# Binder design against a NifU-like iron-sulfur cluster protein

The target is a NifU-like iron-sulfur cluster biosynthesis protein from Desulfomonile tiedjei. All structures and outcomes here come from computational prediction, and none has been measured.

Target sequence: MDRDKDVFDDLEGMVVEEAKQKYSATVIDHFLNPRNTGIPESFDCYTYMSGICGDTIGIYVGFDNGRIARTGFVTNGCGPTVACSSAITCMVEGATLEEAMSITGKQLIEYLGGLPIENTHCADLAVNTLRGALAKMT

Starting binder sequence: SLRERYEKFVEKLFEKFKDDEEAQEYFDKLDAAFDFDDFDNLEEIADLLKDLVKVLAKDPKNIFIVNEFVRQFRQ

Backbone model:
């Protein structure tokens, strides 16, 4: 079936090309195809935190046999905040509480392949929200 | 129709970006282009949409929301 020929395919390509000038392929992937969105069917802890820019992240974590088996996130933020939330939930899959608590904003930024300096607060917010949720496990 | 999809897309962008100074030239031109129902001007409208989106997407704050709107209108 031939796809309808309209401008929107061209527009998406143009937006992606502009994004590549500012963001890594990993950031763009996590923004366009976010993992672990929403609230999982079951979880053991969660919290919501807001950053100074007005972004809010909620992170939900569920454990099986002492390791993270389920995660979810909710956010009102855009691009980099979505990417950071998606990435951190991927990073903690299979981690113990101690391992997940040790994740730093720098490690998250490295996982994402870098972030512009103006977006590094999104990584800090994601890490702090994760840590805040995990702190409730004690 | 395609024309109606383009018009709705512009309305969505305008709701979000009506205060964007660099976009105003293109909103004005698009408004005028939609007023000319008597002409087959879909190619002109498509070119204006490309210019508008390019201007908006140059601002990092806009990139992701503009892409979300574009994806909403893809078939």
């Amino acid at each position: 079936m031939d796809r309808d020929k309209d401008v929107f395919d061209d527009l998406e390509g143009m937006v992606v090309e502009e994004a590549k000038q500012k963001y890594s392929a990993t950031v763009i992937d996590h923004f366009l195809n976010p993992r672990n969105t929403g609230i999982p069917e079951s979880f053991d802890c969660y919290t919501y935190m807001s950053g100074i820019c007005g972004d809010t992240i909620g992170i939900y974590v569920g454990f099986d046999n002492g390791r993270i088996a389920r995660t979810g996130f909710v956010t009102n933020g855009c691009g980099p905040t979505v990417a950071c939330s998606s990435a951190i939930t991927c990073m903690v899959e299979g981690a113990t509480l101690e391992e997940a608590m040790s994740i730093t904003g720098k490690q998250l930024i490295e996982y994402l392949g870098g972030l512009p300096i103006e977006n590094t607060h999104c990584a800090d917010l994601a890490v702090n929200t994760l840590r805040g949720a995990l702190a409730k496990m004690t | 129709s395609l024309r109606e999809r383009y018009e709705k897309f512009v309305e969505k962008l305008f709701e979000k970006f009506k205060d964007d100074e660099e976009a105003q030239e293109y909103f004005d031109k698009l408004d005028a282009a939609f007023d000319f129902d008597d002409f087959d001007n879909l190619e002109e409208i498509a070119d204006l949409l490309k210019d508008l989106v390019k201007v908006l997407a140059k601002d990092p704050k806009n990139i992701f929301i503009v892409n979300e709107f574009v994806r909403q209108f893809r078939q």

## 1. Tyr6His, Ala46Gln and Ala57Lys

With Tyr6His in helix 1 and Ala46Gln and Ala57Lys in helix 3, the binder is far less likely to bind, by the model. In the starting design, Tyr6 rests on target Val7 and Phe8 and hydrogen-bonds to the Val7 backbone. Ala46 also meets Val7, while Ala57 lies against target Val15 and Glu18.

The candidate cannot be placed reliably, so its contacts are unknown. Adding polar groups beside hydrophobic target residues may be costly, but no mutation can be singled out. The starting design remains the baseline.

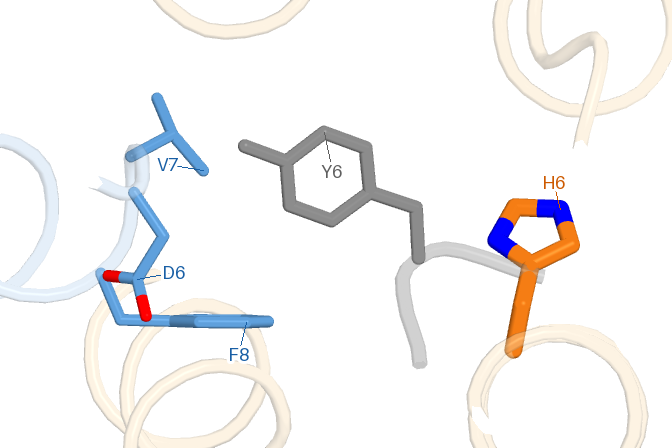
Tyr6His is overlaid on the baseline pose beside target Asp6, Val7 and Phe8, with the old side chain gray, the new one orange and target residues blue. Each close-up shows one of several predicted models, with close polar atoms joined by dashes; the description keeps to bonds found in a majority of the models.

## 2. Lys18Gly and Gln75Asn

The loop mutations Lys18Gly and Gln75Asn leave the prediction essentially unchanged. Neither original residue holds a lasting contact with the target. Gly18 makes none either, and Asn75 only grazes target Asp6, so both positions seem peripheral. Neither mutation is kept.

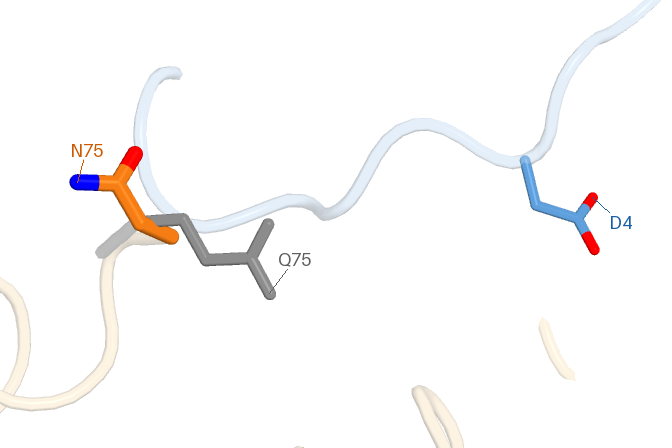
Gln75Asn is shown with target Asp4.

## 3. Arg5His, Lys50Asp and Arg71Met

Arg5His, Lys50Asp and Arg71Met, in helices 1, 3 and 4 respectively, are predicted to impair binding severely. Each original residue forms a salt bridge with the target: Arg5 with Asp6, Lys50 with Asp10 and Arg71 with Glu12. Lys50 also lies along target Val7, Leu11 and Met14, and Arg71 hydrogen-bonds to the backbone of target Leu32.

No dependable pose emerges. Stripping positive charge from a binder facing an acidic surface is a plausible cause, especially as Asp50 could repel target Asp10. The baseline stands.

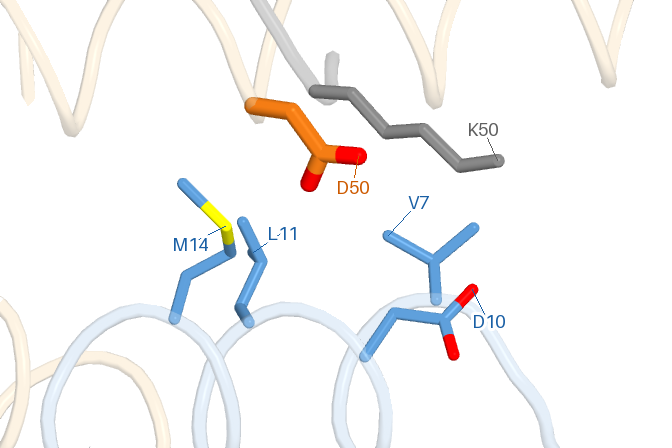
Lys50Asp is shown with target Val7, Asp10, Leu11 and Met14.

## 4. Lys54Glu, Phe64Tyr and Arg71Met

Combining Lys54Glu in helix 3 with Phe64Tyr and Arg71Met in helix 4 puts the candidate far behind in the prediction. In the baseline, Lys54 leans on target Met14, and Phe64 sits among target Tyr23, Phe31, Gly79 and Pro80.

The model again finds no trustworthy placement. Tyrosine may push a hydroxyl into a largely nonpolar pocket, glutamate adds negative charge near an acidic helix, and methionine cannot make the polar contacts of Arg71. These possibilities cannot be separated, and all three mutations are dropped.

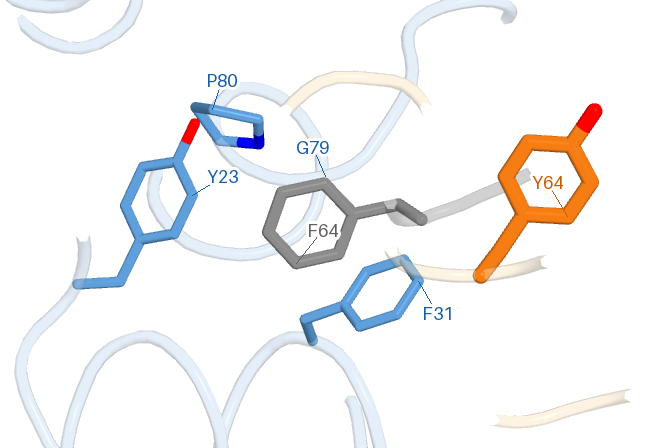
Phe64Tyr is overlaid on the baseline pose with target Tyr23, Phe31, Gly79 and Pro80.

## 5. Phe9Met

The modelled interface deteriorates with Phe9Met in helix 1. Methionine reaches the same target residues as phenylalanine, Phe8 and Leu11, and binder Leu49 now touches Leu11 too. However, binder Tyr6 loses its hydrogen bond to target Val7, and binder Ala46 also parts from Val7. The rigid ring may brace this end of the interface better than a flexible chain. Phe9 stays.

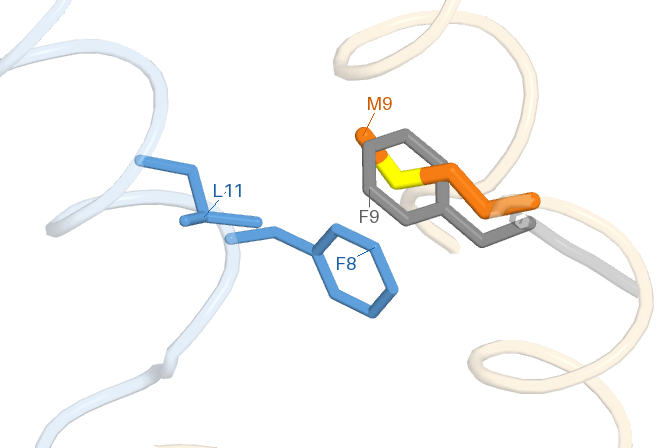
Phe9Met is shown with target Phe8 and Leu11.

## 6. Lys54Asn and Phe64Leu

Lys54Asn and Phe64Leu make the binder less likely to bind, by the model. Asn54 still touches target Met14, and Leu64 still meets target Tyr23, Phe31, Gly79 and Pro80, so the contacts do not explain the decline. Leucine may fill this aromatic pocket less fully, although the mutation at 54 could contribute. The baseline is retained.

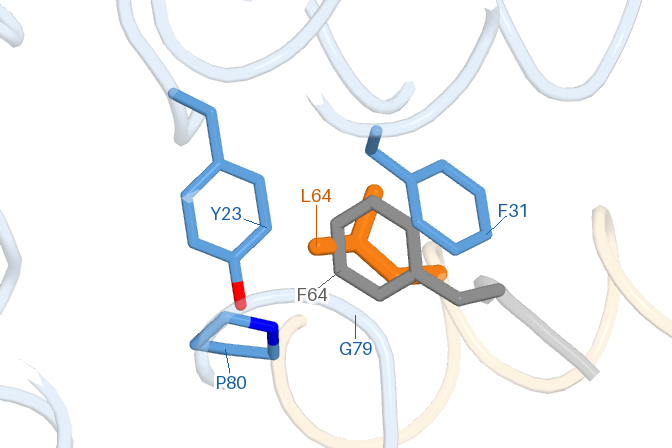
Phe64Leu is shown with target Tyr23, Phe31, Gly79 and Pro80.

## 7. Arg5Lys and Asn67Leu

Arg5Lys in helix 1 and Asn67Leu in helix 4 are predicted to improve binding. Lys5 preserves the salt bridge to target Asp6 and the contact with Phe8. Where Asn67 touches only target Val15, leucine also reaches Glu12, Val16, Phe31 and Leu32.

Replacing a polar amide with a branched hydrocarbon suits this mostly hydrophobic patch. That is a plausible source of the gain, though the two mutations arrive together. This candidate becomes the baseline.

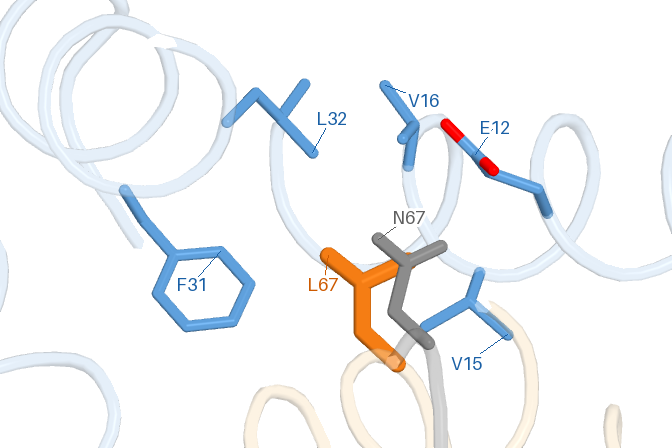
Asn67Leu is shown with target Glu12, Val15, Val16, Phe31 and Leu32.

## 8. Lys54Arg and Ala57Ile

With Lys54Arg and Ala57Ile in helix 3, the candidate comes out level in the prediction. Arg54 keeps the contact with target Met14, and Ile57 meets target Val15 and Glu18, as alanine does. Binder Ile63 additionally touches Glu18. The larger side chains appear to fit without a clear benefit, and neither is adopted here.

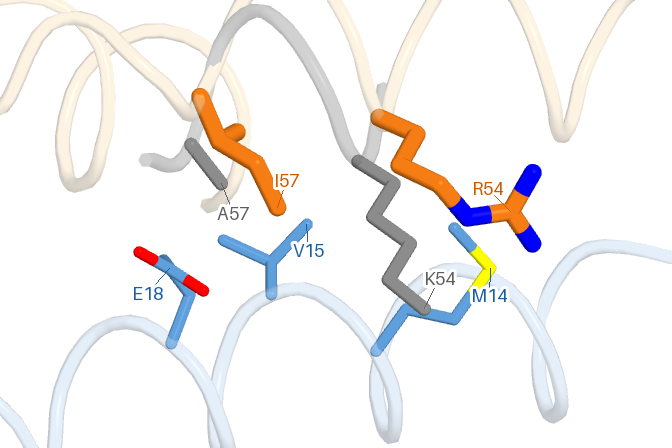
Ala57Ile and Lys54Arg are shown with target Met14, Val15 and Glu18.

## 9. Leu42Tyr, Leu67Phe and Arg71Asn

This candidate, carrying Leu42Tyr in helix 3 and Leu67Phe and Arg71Asn in helix 4, comes out behind in the prediction. Position 42 stays off the interface. Phe67 keeps most of leucine's partners but loses target Val16, and binder Ala57 loses target Val15.

Asn71 gives up arginine's contacts with both Glu12 and Leu32 of the target. It may be too short to span the gap, and the ring at 67 may fit less well. The baseline holds.

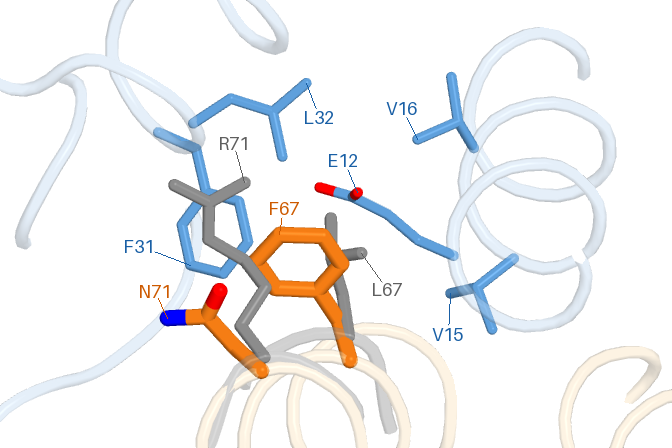
Leu67Phe and Arg71Asn are shown with target Glu12, Val15, Val16, Phe31 and Leu32.

## 10. Lys5Arg and Glu7Lys

Lys5Arg and Glu7Lys, both in helix 1, have little effect on predicted binding. Either basic residue at 5 pairs with target Asp6 and lies against Phe8, suggesting that they are interchangeable. Binder position 7 has no persistent target contact with either charge. The baseline is unchanged.

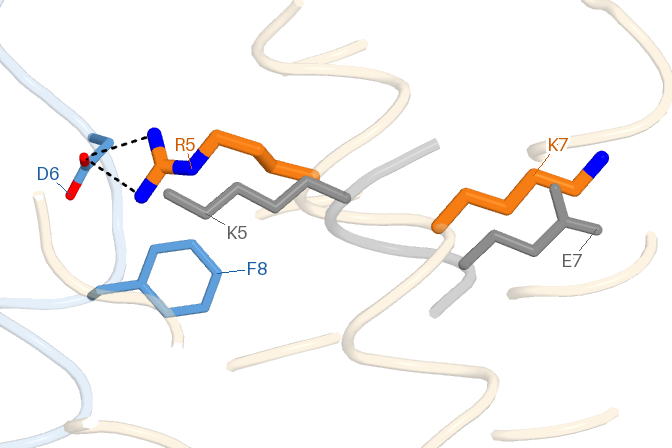
Lys5Arg and Glu7Lys are shown with target Asp6 and Phe8.

## 11. Glu43Asp, Lys54Ser and Val66Leu

The modelled interface holds steady with Glu43Asp and Lys54Ser in helix 3 and Val66Leu in helix 4. Asp43 loses glutamate's salt bridge to target Arg3, and Ser54 only skims target Met14. Leu66 settles onto target Val15, which valine merely brushes.

Nearby, binder Ile63 gains target Val15 and Glu18, while Ala57 loses Val15 and Leu67 loses Glu12 and Val16. Gains and losses may cancel. The candidate is set aside.

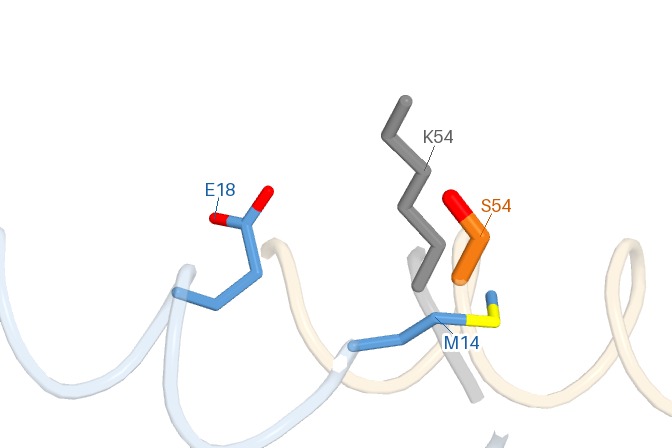
Lys54Ser is shown with target Met14 and Glu18.

## 12. Pro60Ala

Pro60Ala in helix 4 leaves the binder about as likely to bind, by the model. Both residues touch target Lys22, so the proline ring seems unnecessary for this contact. Pro60 is retained.

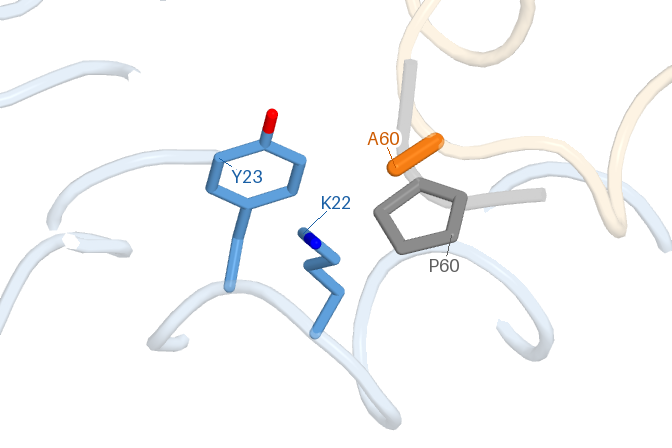
Pro60Ala is shown with target Lys22 and Tyr23.

## 13. Ile63Tyr

The modelled interface improves with Ile63Tyr in helix 4. Isoleucine touches target Ala19, whereas tyrosine also covers Val15, Glu18 and Tyr23 and hydrogen-bonds to the Glu18 backbone. Binder Ala57 loses its contact with Val15.

This single mutation accounts for the gain, probably because the ring covers more surface while its hydroxyl finds a polar partner. Tyr63 joins the baseline.

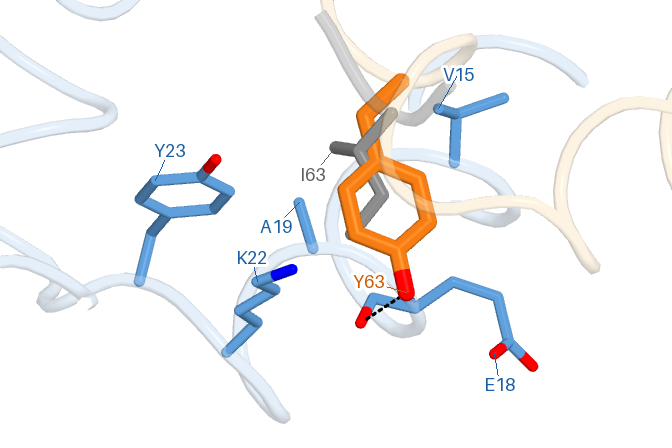
Ile63Tyr is shown with target Val15, Glu18, Ala19, Lys22 and Tyr23.

## 14. Leu67Met

Leu67Met in helix 4 is predicted to impair binding sharply. In the current baseline, leucine contacts target Glu12, Val15, Val16 and Phe31, while methionine touches only Val15 and Leu32. Both side chains are hydrophobic, so shape appears to matter: a compact branch seems to fill this patch better than a slender, flexible chain. Leu67 stays.

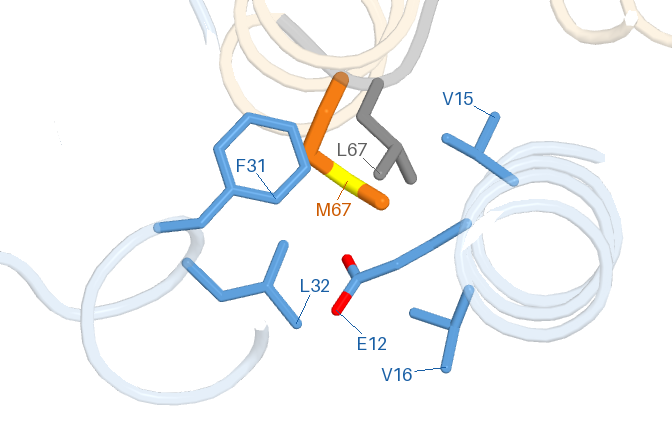
Leu67Met is shown with target Glu12, Val15, Val16, Phe31 and Leu32.

## 15. Lys50His

Lys50His in helix 3 makes no clear difference to the prediction. Histidine keeps target Leu11 and Met14 but loses Val7 and Asp10, including the salt bridge. Binder Leu2, Lys5 and Tyr6 also lose their contacts with target Asp6.

The contacts would suggest a decline, so these salt bridges may matter less than the hydrophobic packing that remains. The baseline keeps Lys50.

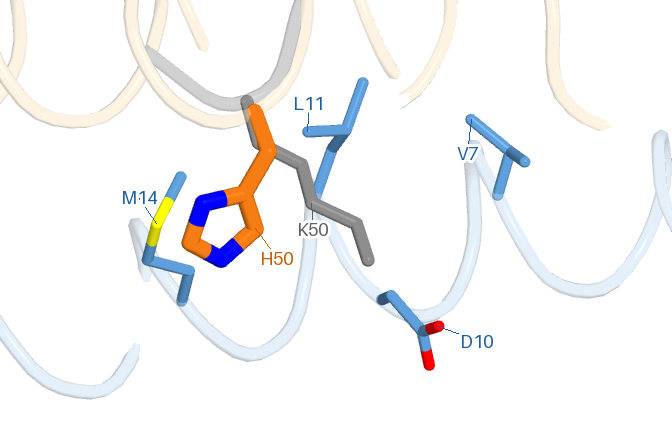
Lys50His is shown with target Val7, Asp10, Leu11 and Met14.

## 16. Lys5Arg, Ala57Ile and Arg71Gln

With Lys5Arg, Ala57Ile and Arg71Gln, the candidate comes out ahead in the prediction. Arg5 maintains the contacts with target Asp6 and Phe8. Ile57 keeps target Glu18 and adds Val15, which binder Tyr63 relinquishes. Gln71 still lies against target Leu32 and trades the Glu12 salt bridge for a hydrogen bond to the Leu32 backbone.

Glutamine may offer the reach that asparagine lacks and the polar group that methionine lacks. Lys5Arg and Ala57Ile bring no gain in earlier combinations, but the background now differs, so Gln71 cannot take sole credit. All three are kept.

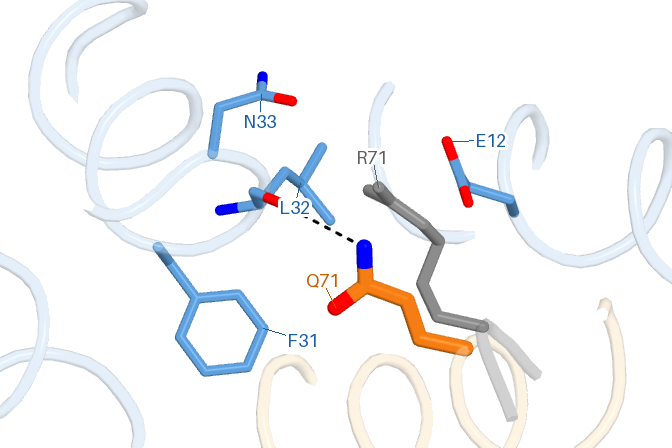
Arg71Gln is shown with target Glu12, Phe31, Leu32 and Asn33.

## The resulting design

Candidate 16 is the best overall, with a confidently modelled interface, and is far more likely to bind than the starting design, by the model. It carries Ala57Ile, Ile63Tyr, Asn67Leu and Arg71Gln, with position 5 back at arginine.

Final binder sequence: SLRERYEKFVEKLFEKFKDDEEAQEYFDKLDAAFDFDDFDNLEEIADLLKDLVKVLIKDPKNYFIVLEFVQQFRQ

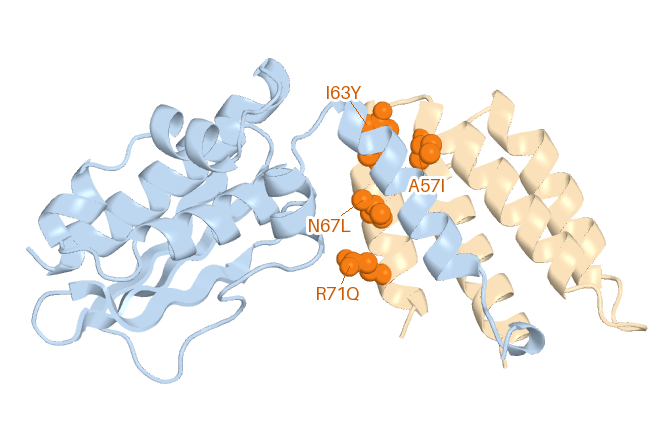
The final complex is shown with the target pale blue, the binder pale orange and the side chains that differ from the start as orange spheres.

## What this target wants from a binder

The predictions favor close hydrophobic packing along target Val7, Phe8, Leu11, Met14 and Val15, continuing to Tyr23, Phe31 and Leu32. The clearest preferences on the binder are phenylalanine at 9, tyrosine at 63 and leucine at 67. Tyr6 and Phe64 are worth preserving, although their replacements appear only in combinations. Binder Val53, Ile57, Val70 and Phe73 complete the nonpolar face.

Around that face, the predicted design pairs binder Arg5, Lys50 and Arg74 with target acids, though not every salt bridge is essential. Position 71 appears to suit a side chain long and polar enough to bond to the target Leu32 backbone. Position 60 tolerates alanine, and 54 accepts arginine or serine in the combinations tried.

The model disfavors methionine at 9 and especially at 67. Less certainly, it argues against acidic residues at 50 or 54, phenylalanine at 67, and methionine or asparagine at 71.